Shaping a nanobody against thioredoxin

The target is a thioredoxin, a small redox protein, from the Terrabacteria group.

Target sequence: MAIQYVDDESFKEQIKEGFVIVDFFSTTCVPCKAFSRILEELDAELPFINIVKVNTTDYPKLGKENRIFGVPTVQFYKDGEKKFEHVGVMEVEEIKEKITEFMY

The site combines helical residues with loops, and the binder is a nanobody.

Starting nanobody: EVKLVESGGGLVQPGGSLRLSCAASGFSLSAYDMGWYRQTPGKQRDLVADIFPNGNTIYGDSVKGRFTISRDNTKNTVYLQMNSLKPEDTAVYYCAAYLNGFNNLFYWGQGTQVTVSS

Predicted complex (target, then binder):
């Protein structure tokens, strides 16, 4: 399973090791729904990439502590360290370019 | 129109106290998460304190035990009591409302400068 929904505790565990893409979203965010479909496309094409989704409606502390001021926000983590952040929707090809830049 | 206006910033000596105020208009602040964030040049805004509609609070690690967020719903105002101030607390302090809109999660005031220096 490449896409996982997390809470405060599981977020820390999921980003701890390896390369992880994190999508911060909210329940009523229309652009977030478009981005979720893009992440499903990415997952189908690159199923080895771990994707973590954080619902900032359900977990507002997690969003605030991570300085999430707009949604969707995507972050890349490598071994617990944030390497990349983008606010707004990214197309699948743009995500792939950034994966190449930061995964290794 | 939604508007947040901060006041109470200024110059204070280490160990001193300040109380920041944020007056809200255009919405009832009791229905939303209200908070204080701070920013130094070249860095992102950091969480200082937040108060939820149910009255629960959260604080940034560096300010726990020294700062207290509160609100007065009848004045539509949120406060930050800052005690035992340190030079590292020097920053622009922003009031924020978490409105959970489609494109923006937060609405911000213009900020108030706090300077802690001898």
């Amino acid at each position: 399973m490449a896409i996982q929904y997390v809470d405060d505790e599981s977020f820390k565990e999921q980003i701890k090791e390896g390369f992880v893409i994190v999508d911060f979203f909210s329940t009523t965010c229309v652009p977030c729904k478009a981005f979720s479909r893009i992440l499903e496309e990415l997952d189908a094409e690159l199923p080895f990439i771990n994707i973590v989704k954080v619902n900032t409606t359900d977990y507002p502390k997690l969003g605030k502590e991570n300085r999430i001021f707009g949604v969707p926000t995507v972050q890349f983590y490598k071994d617990g360290e944030k390497k990349f952040e983008h606010v707004g929707v990214m197309e699948v090809e743009e995500i792939k370019e950034k994966i190449t830049e930061f995964m290794y | 129109e939604v508007k947040l206006v901060e006041s109470g910033g200024g110059l204070v000596q280490p160990g001193g106290s300040l109380r920041l105020s944020c007056a809200a208009s255009g919405f009832s602040l009791s229905a939303y998460d209200m908070g204080w964030y701070r920013q130094t040049p070249g860095k992102q805004r950091d969480l200082v304190a937040d108060i939820f509609p149910n009255g629960n609070t959260i604080y940034g690690d560096s300010v726990k035990g020294r700062f207290t967020i509160s609100r007065d719903n009848t004045k539509n105002t949120v406060y930050l009591q800052m005690n035992s101030l340190k030079p590292e607390d020097t920053a622009v302090y922003y009031c924020a409302a978490y409105l959970n809109g489609f494109n923006n999660l937060f609405y911000w005031g213009q900020g108030t400068q706090v300077t802690v220096s001898s």

On the target, helices supply Pro31, Pro60, Lys61, Lys64 and Glu65, while loops supply Ser26, Thr28, Cys29, Thr56 and the stretch Arg67, Ile68, Phe69, Gly70 and Val71. Every mutation is in the binder, which is numbered sequentially rather than by an antibody scheme. Each trial is compared with the parent, the best design so far. All structures and outcomes here are computed, not measured in a laboratory.

In trial 1, leucine 105 to lysine is computed to be roughly neutral. The binder has no reliable placement with either residue in CDR3, its third binding loop, and the starting design remains the parent.

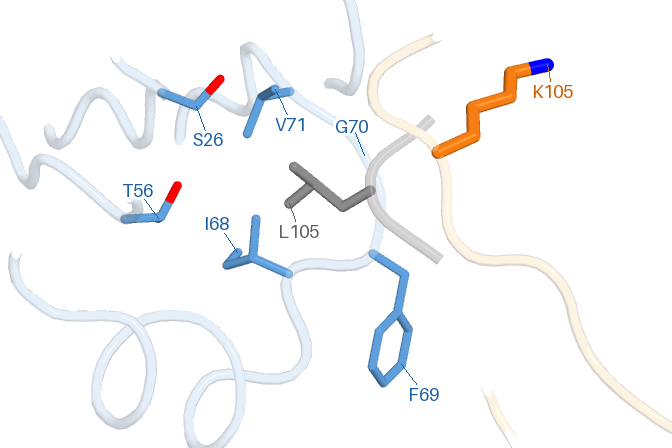
Leucine 105 to lysine, with the old side chain gray, the new one orange and target residues, including Phe69 and Gly70, blue. Dashes in these pictures mark polar contacts in a single prediction; the text goes by what most predictions agree on, which may be fewer bonds.

Trial 2 combines aspartate 33 to alanine in CDR1 with asparagine 100 to glycine and phenylalanine 102 to histidine in CDR3, and is expected to hurt. Neither design docks convincingly, so contacts cannot explain why. The mutations are dropped.

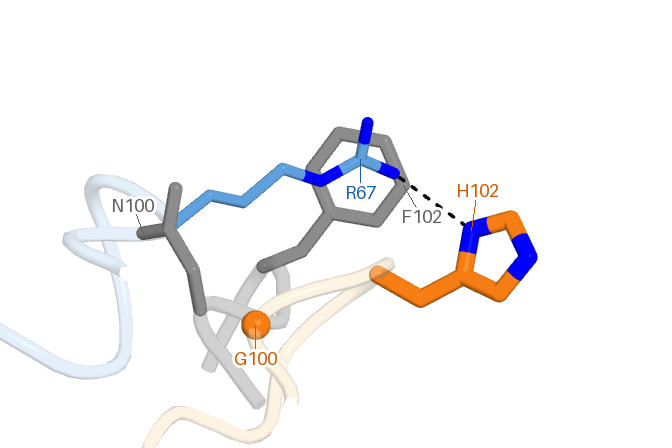
Phenylalanine 102 to histidine and asparagine 100 to glycine near target Arg67, with the parent overlaid on the new pose.

Glycine 101 to tyrosine and phenylalanine 106 to proline, in trial 3, are expected to help. A credible pose emerges, with Tyr101 against target Thr28 and Pro106 against target Phe69. Removing a glycine and adding a proline may both stiffen CDR3, though neither mutation is tested alone. Both carry forward.

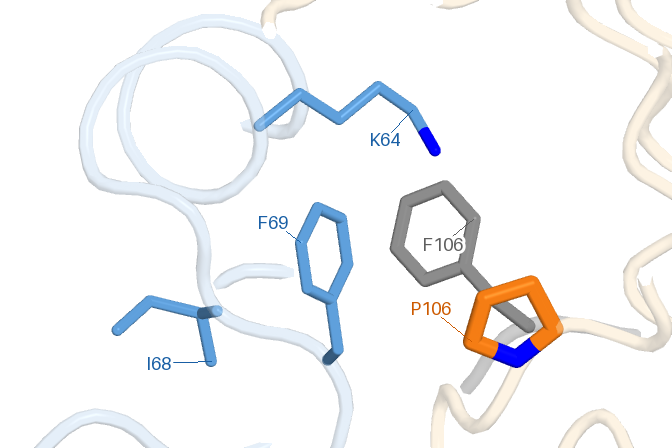
Phenylalanine 106 to proline beside target Lys64, Ile68 and Phe69.

Trial 4, asparagine 104 to glutamate with leucine 105 to lysine, is computed to be unfavorable. In the parent, Asn104 pairs its backbone with target Gly70 and rests on Val71, while Leu105 grazes Phe69. The variant loses its defined pose, perhaps because this uncharged patch accommodates charges poorly, and is discarded.

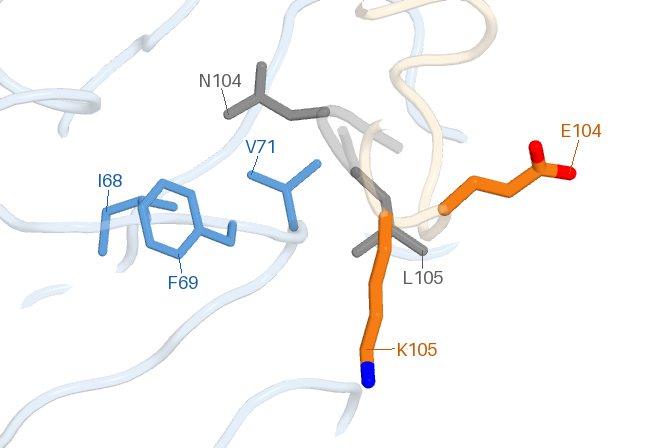
Asparagine 104 to glutamate and leucine 105 to lysine, overlaid on the parent's pose near target Phe69 and Val71.

In trial 5, tyrosine 101 to arginine with phenylalanine 102 to threonine is computed to be favorable. Arg101 gives up the tyrosine's contact with target Thr28 and only brushes Ser26. Thr102 stays against Thr28 and adds a backbone hydrogen bond to Ser26, suggesting that a smaller residue lets the loop settle closer. Binder Arg45 and Leu105 gain packing against target Phe69, while binder Asp61 loses its salt bridge to target Lys61. This becomes the parent.

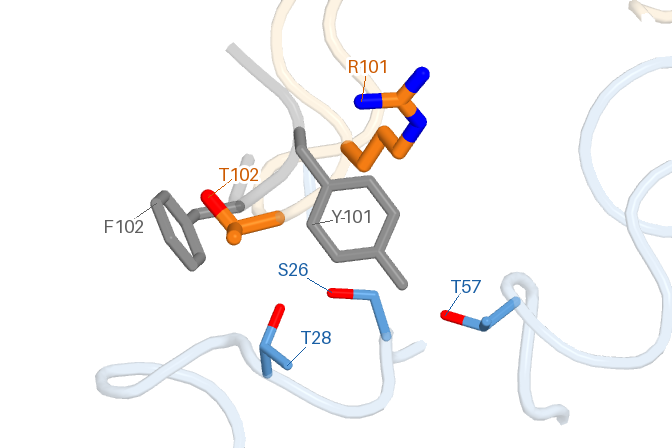
Phenylalanine 102 to threonine and tyrosine 101 to arginine near target Ser26 and Thr28.

Asparagine 100 to phenylalanine and arginine 101 to tyrosine, in trial 6, are expected to hurt. Asn100 has no steady partner, whereas Phe100 meets target Thr56, Ile68, Phe69 and Val71. Position 101 stays peripheral. Despite further gains elsewhere, the backbone bonds from binder Thr102 to target Ser26 and from binder Asn103 to target Val71 disappear, so the ring may displace the loop. The parent stands.

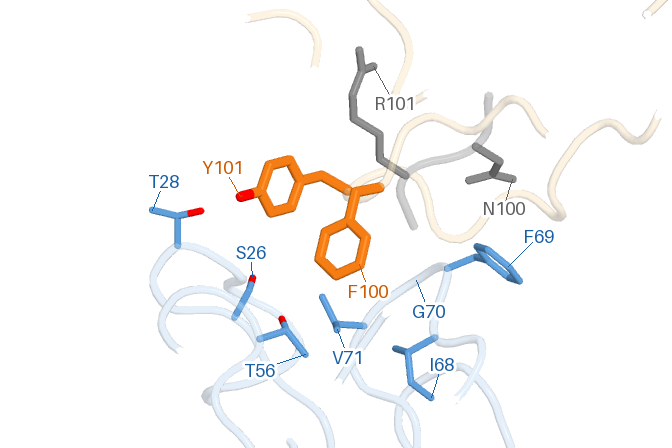
Asparagine 100 to phenylalanine and arginine 101 to tyrosine near target Ser26, Thr56 and Phe69, with the parent overlaid.

Trial 7 brings phenylalanine 52 to leucine, tyrosine 98 to phenylalanine and asparagine 103 to leucine, together expected to help. Leu103 keeps the backbone bond to target Val71 and adds nonpolar contact with Pro31. Phe98 lies against target Lys64 and Phe69, which tyrosine only skims, while Leu52 in CDR2 retreats from Pro60 and Lys64. Binder Ile58 and Thr102 gain contact with target Pro60 and Cys29 respectively, although binder Arg45 and Leu105 leave Phe69. All three mutations are kept.

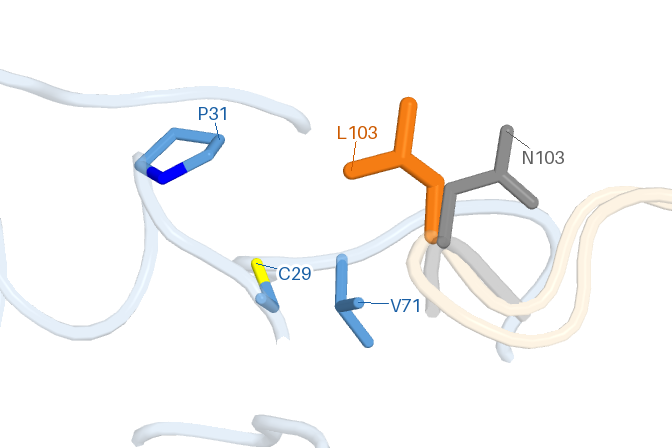
Asparagine 103 to leucine beside target Cys29, Pro31 and Val71.

In trial 8, phenylalanine 98 to leucine with leucine 105 to threonine is computed to be strongly unfavorable. Leu98 holds target Phe69 but loses Lys64, and Thr105 leaves target Gly70. Binder Thr102 also loses its hydrogen bonds to target Ser26 and Thr28, suggesting that the smaller side chains let the loop shift. Neither is retained.

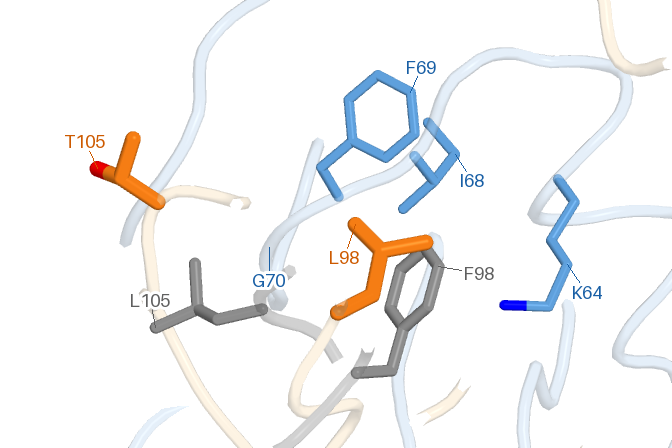
Phenylalanine 98 to leucine and leucine 105 to threonine near target Lys64, Phe69 and Gly70.

Trial 9 tests asparagine 100 to phenylalanine alone, and it is expected to hurt badly. Although Asn100 makes no lasting target contact, the variant can no longer be placed reliably. Asparagine may support the loop's shape or simply leave room, and it stays.

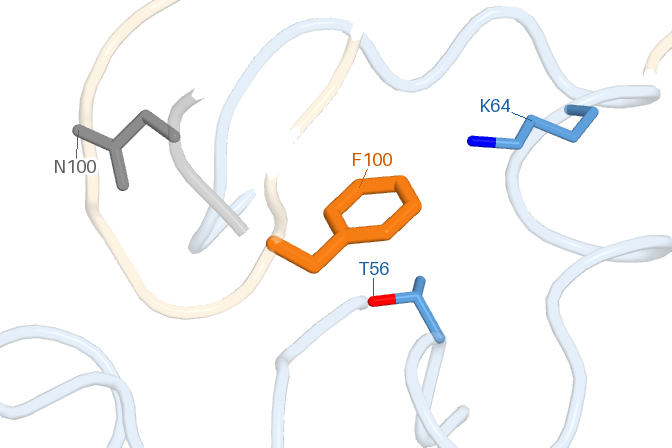
Asparagine 100 to phenylalanine, overlaid on the parent's pose near target Thr56 and Lys64.

Leucine 99 to arginine, arginine 101 to tyrosine and leucine 103 to glutamate make up trial 10, computed to be highly unfavorable. Position 99 remains without a partner, and position 101 trades a faint contact with target Ser26 for one with Val71. Glu103 loses both Pro31 and the Val71 backbone bond, plausibly because a carboxylate suits this nonpolar target surface poorly. The parent is unchanged.

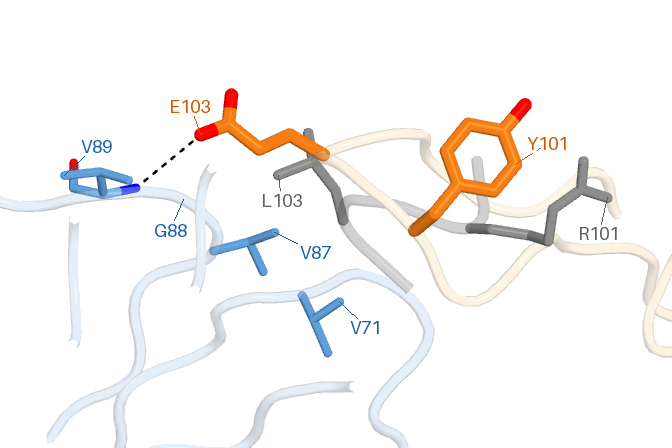
Leucine 103 to glutamate and arginine 101 to tyrosine near target Val71 and Val87, with the parent overlaid.

Trial 11, phenylalanine 98 to aspartate with leucine 103 to glutamate, is expected to hurt greatly. Asp98 scarcely reaches target Lys64 and Phe69, and Glu103 exchanges Pro31 and Val71 for a glancing touch on Gly70. Replacing hydrophobic contacts with charges probably loosens the loop, as binder Thr102 loses its bonds too. The pair is dropped.

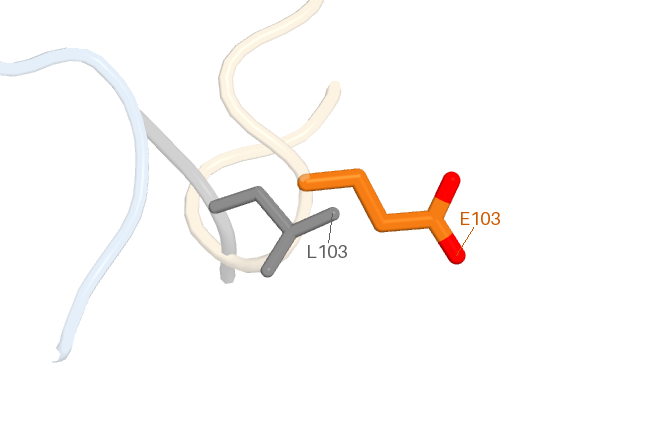
Leucine 103 to glutamate with the parent overlaid, and no target residue near enough to draw.

In trial 12, leucine 103 to histidine and proline 106 to tryptophan are computed to be unfavorable. Trp106 keeps target Phe69, hydrogen bonds to its backbone and reaches Lys64. However, His103 loses target Pro31 and Val71, and binder Phe98 leaves Phe69. These losses appear to outweigh the gains, and the parent stays.

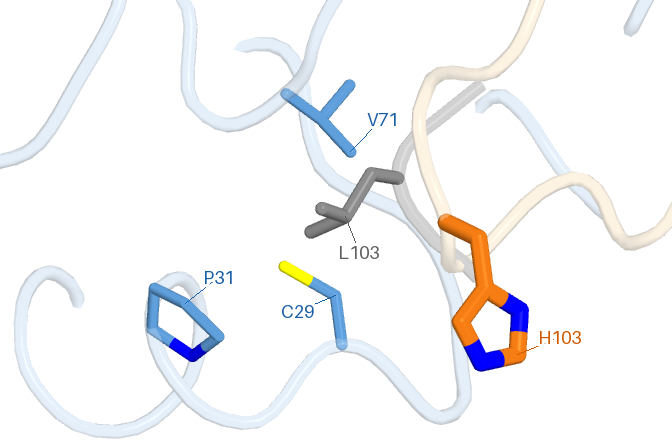
Leucine 103 to histidine beside target Cys29, Pro31 and Val71.

Asparagine 104 to glutamine, in trial 13, is expected to make little difference. The longer amide loses a hydrogen bond to the backbone of target Ile68 but preserves the Gly70 backbone pairing and Val71 packing, which may matter more. Asn104 remains.

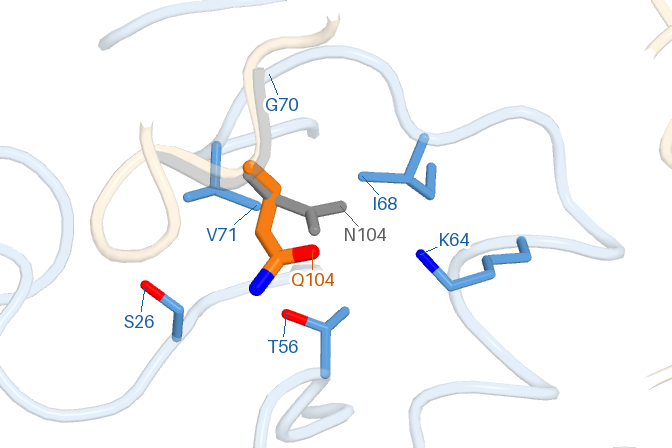
Asparagine 104 to glutamine near target Ile68, Gly70 and Val71.

Trial 14, leucine 103 to asparagine, is expected to hurt. The backbone bond to target Val71 survives, but contact with Pro31 goes. This reversal isolates one mutation from trial 7 and suggests that leucine earns its place through nonpolar packing. Leu103 is kept.

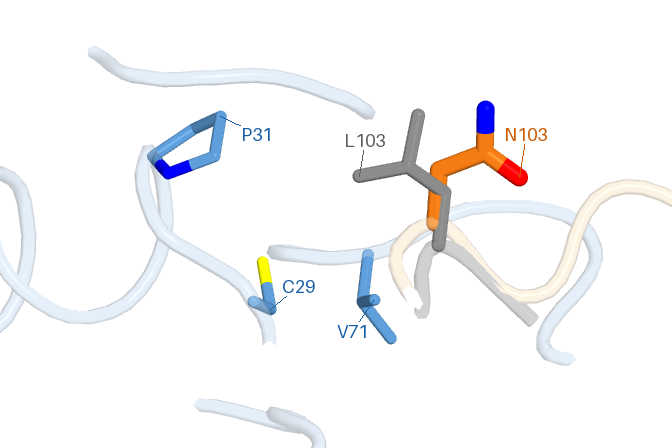
Leucine 103 to asparagine beside target Cys29, Pro31 and Val71.

In trial 15, isoleucine 58 to glutamate with asparagine 104 to aspartate is computed to be very unfavorable. The parent's Ile58 rests on target Pro60 and Lys61, and Asn104 bonds to the Ile68 backbone, but the variant has no dependable pose. Since glutamine loses that bond harmlessly, added charge or lost CDR2 packing is the likelier cause. Both mutations are rejected.

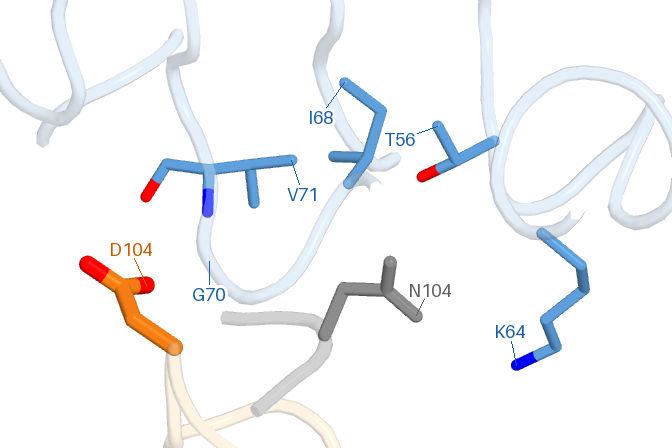
Asparagine 104 to aspartate, overlaid on the parent's pose near target Ile68, Gly70 and Val71.

Threonine 102 to valine and leucine 103 to valine, in trial 16, are expected to hurt severely. Both backbone bonds persist, yet Val102, lacking a hydroxyl, loses the hydrogen bond to target Thr28 as well as contact with Cys29. The shorter Val103 misses target Pro31. Backbone bonding alone seems insufficient, and the parent holds.

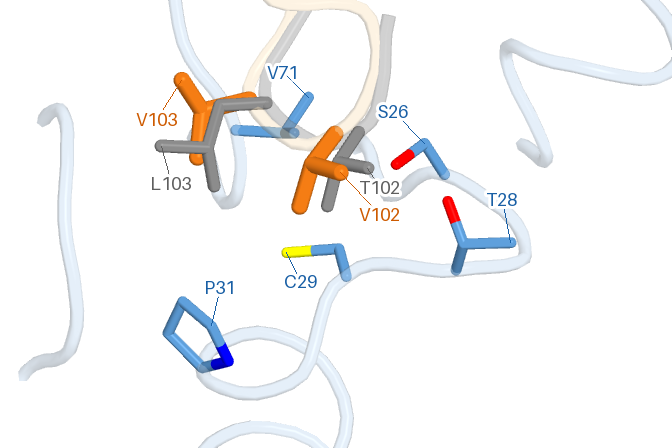
Threonine 102 to valine and leucine 103 to valine near target Thr28, Pro31 and Val71.

Trial 17 pairs phenylalanine 98 to serine with leucine 105 to phenylalanine and is computed to be unfavorable. Small Ser98 only skims target Lys64 and Phe69, Phe105 loses Gly70, and binder Thr102 loses its hydrogen bonds. New framework bonds to target Arg67 apparently cannot compensate, and the variant is set aside.

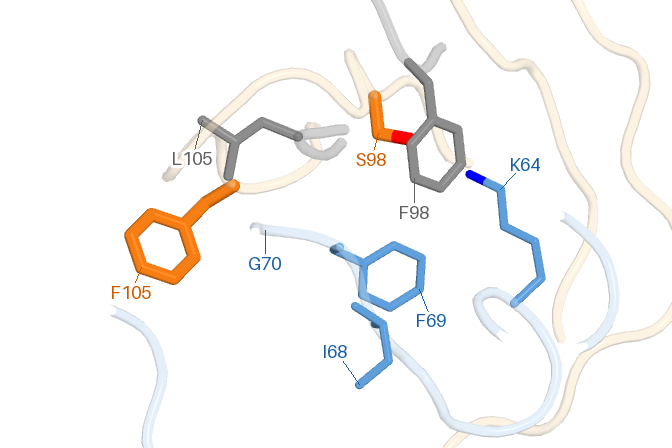
Phenylalanine 98 to serine and leucine 105 to phenylalanine near target Lys64, Phe69 and Gly70.

In trial 18, phenylalanine 98 to tyrosine and leucine 103 to tyrosine are expected to hurt sharply. Tyr98 keeps target Phe69 and hydrogen bonds to Lys64, but Tyr103 loses Pro31 and merely brushes Val71. Binder Thr102 and Asn104 also lose hydrogen bonds, perhaps because added bulk unseats the loop. Neither mutation carries forward.

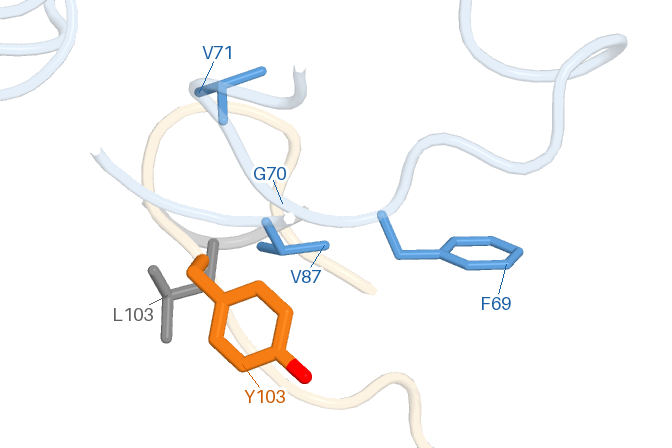
Leucine 103 to tyrosine near target Gly70, Val71 and Val87, with the parent overlaid.

Trial 19, threonine 102 to serine, is computed to be favorable. Serine keeps the hydroxyl and the hydrogen bonds to target Ser26 and Thr28 while giving up Cys29, and binder Leu52 settles against target Pro60. Losing the methyl group may ease the fit, though the contacts do not establish this. The mutation is kept.

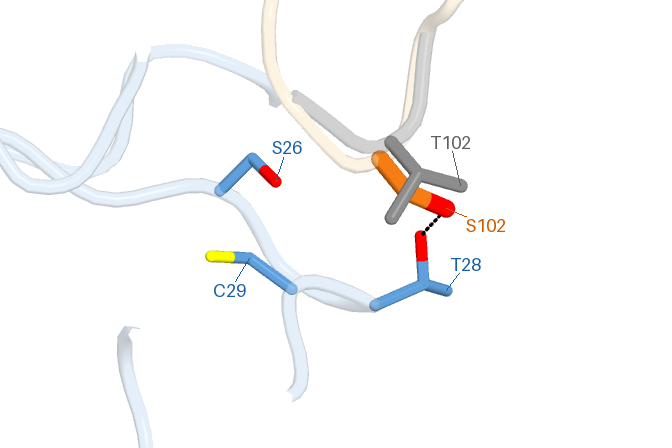
Threonine 102 to serine beside target Ser26, Thr28 and Cys29.

The trial 19 design is the best overall, computed to be far more favorable than the start and with a confidently predicted interface. It carries Leu52, Phe98, Arg101, Ser102, Leu103 and Pro106.

Final nanobody: EVKLVESGGGLVQPGGSLRLSCAASGFSLSAYDMGWYRQTPGKQRDLVADILPNGNTIYGDSVKGRFTISRDNTKNTVYLQMNSLKPEDTAVYYCAAFLNRSLNLPYWGQGTQVTVSS

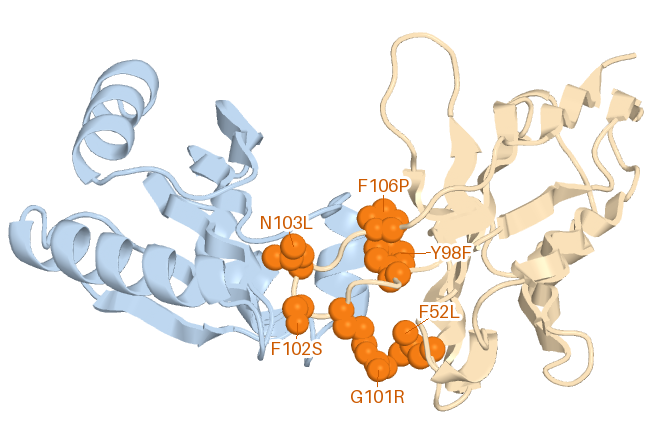
The final complex, with the target pale blue, the binder pale orange and mutated side chains as orange spheres.

Against this target, the predictions favor a CDR3 whose backbone pairs with target Val71 and Gly70 through binder positions 103 and 104. They favor a small hydroxyl side chain at 102 for target Thr28, leucine at 103 for Pro31, a neutral amide at 104 and leucine at 105 over Gly70. Binder Phe98 and Pro106 join framework Tyr37 and Trp108 around target Phe69, while binder Leu52 and Ile58 cover target Pro60. Modelled salt bridges link binder Asp33 and Asp50 to target Lys64, and binder Asp46 to target Arg67, though no trial isolates them.

The predictions disfavor phenylalanine at binder position 100 and asparagine at 103. Combined mutations also argue against acidic residues at 58, 98, 103 or 104, smaller side chains at 98, and rings at 103. New contacts appear to be a poor trade when they cost the loop its hydrogen bonds to target Ser26 and Thr28.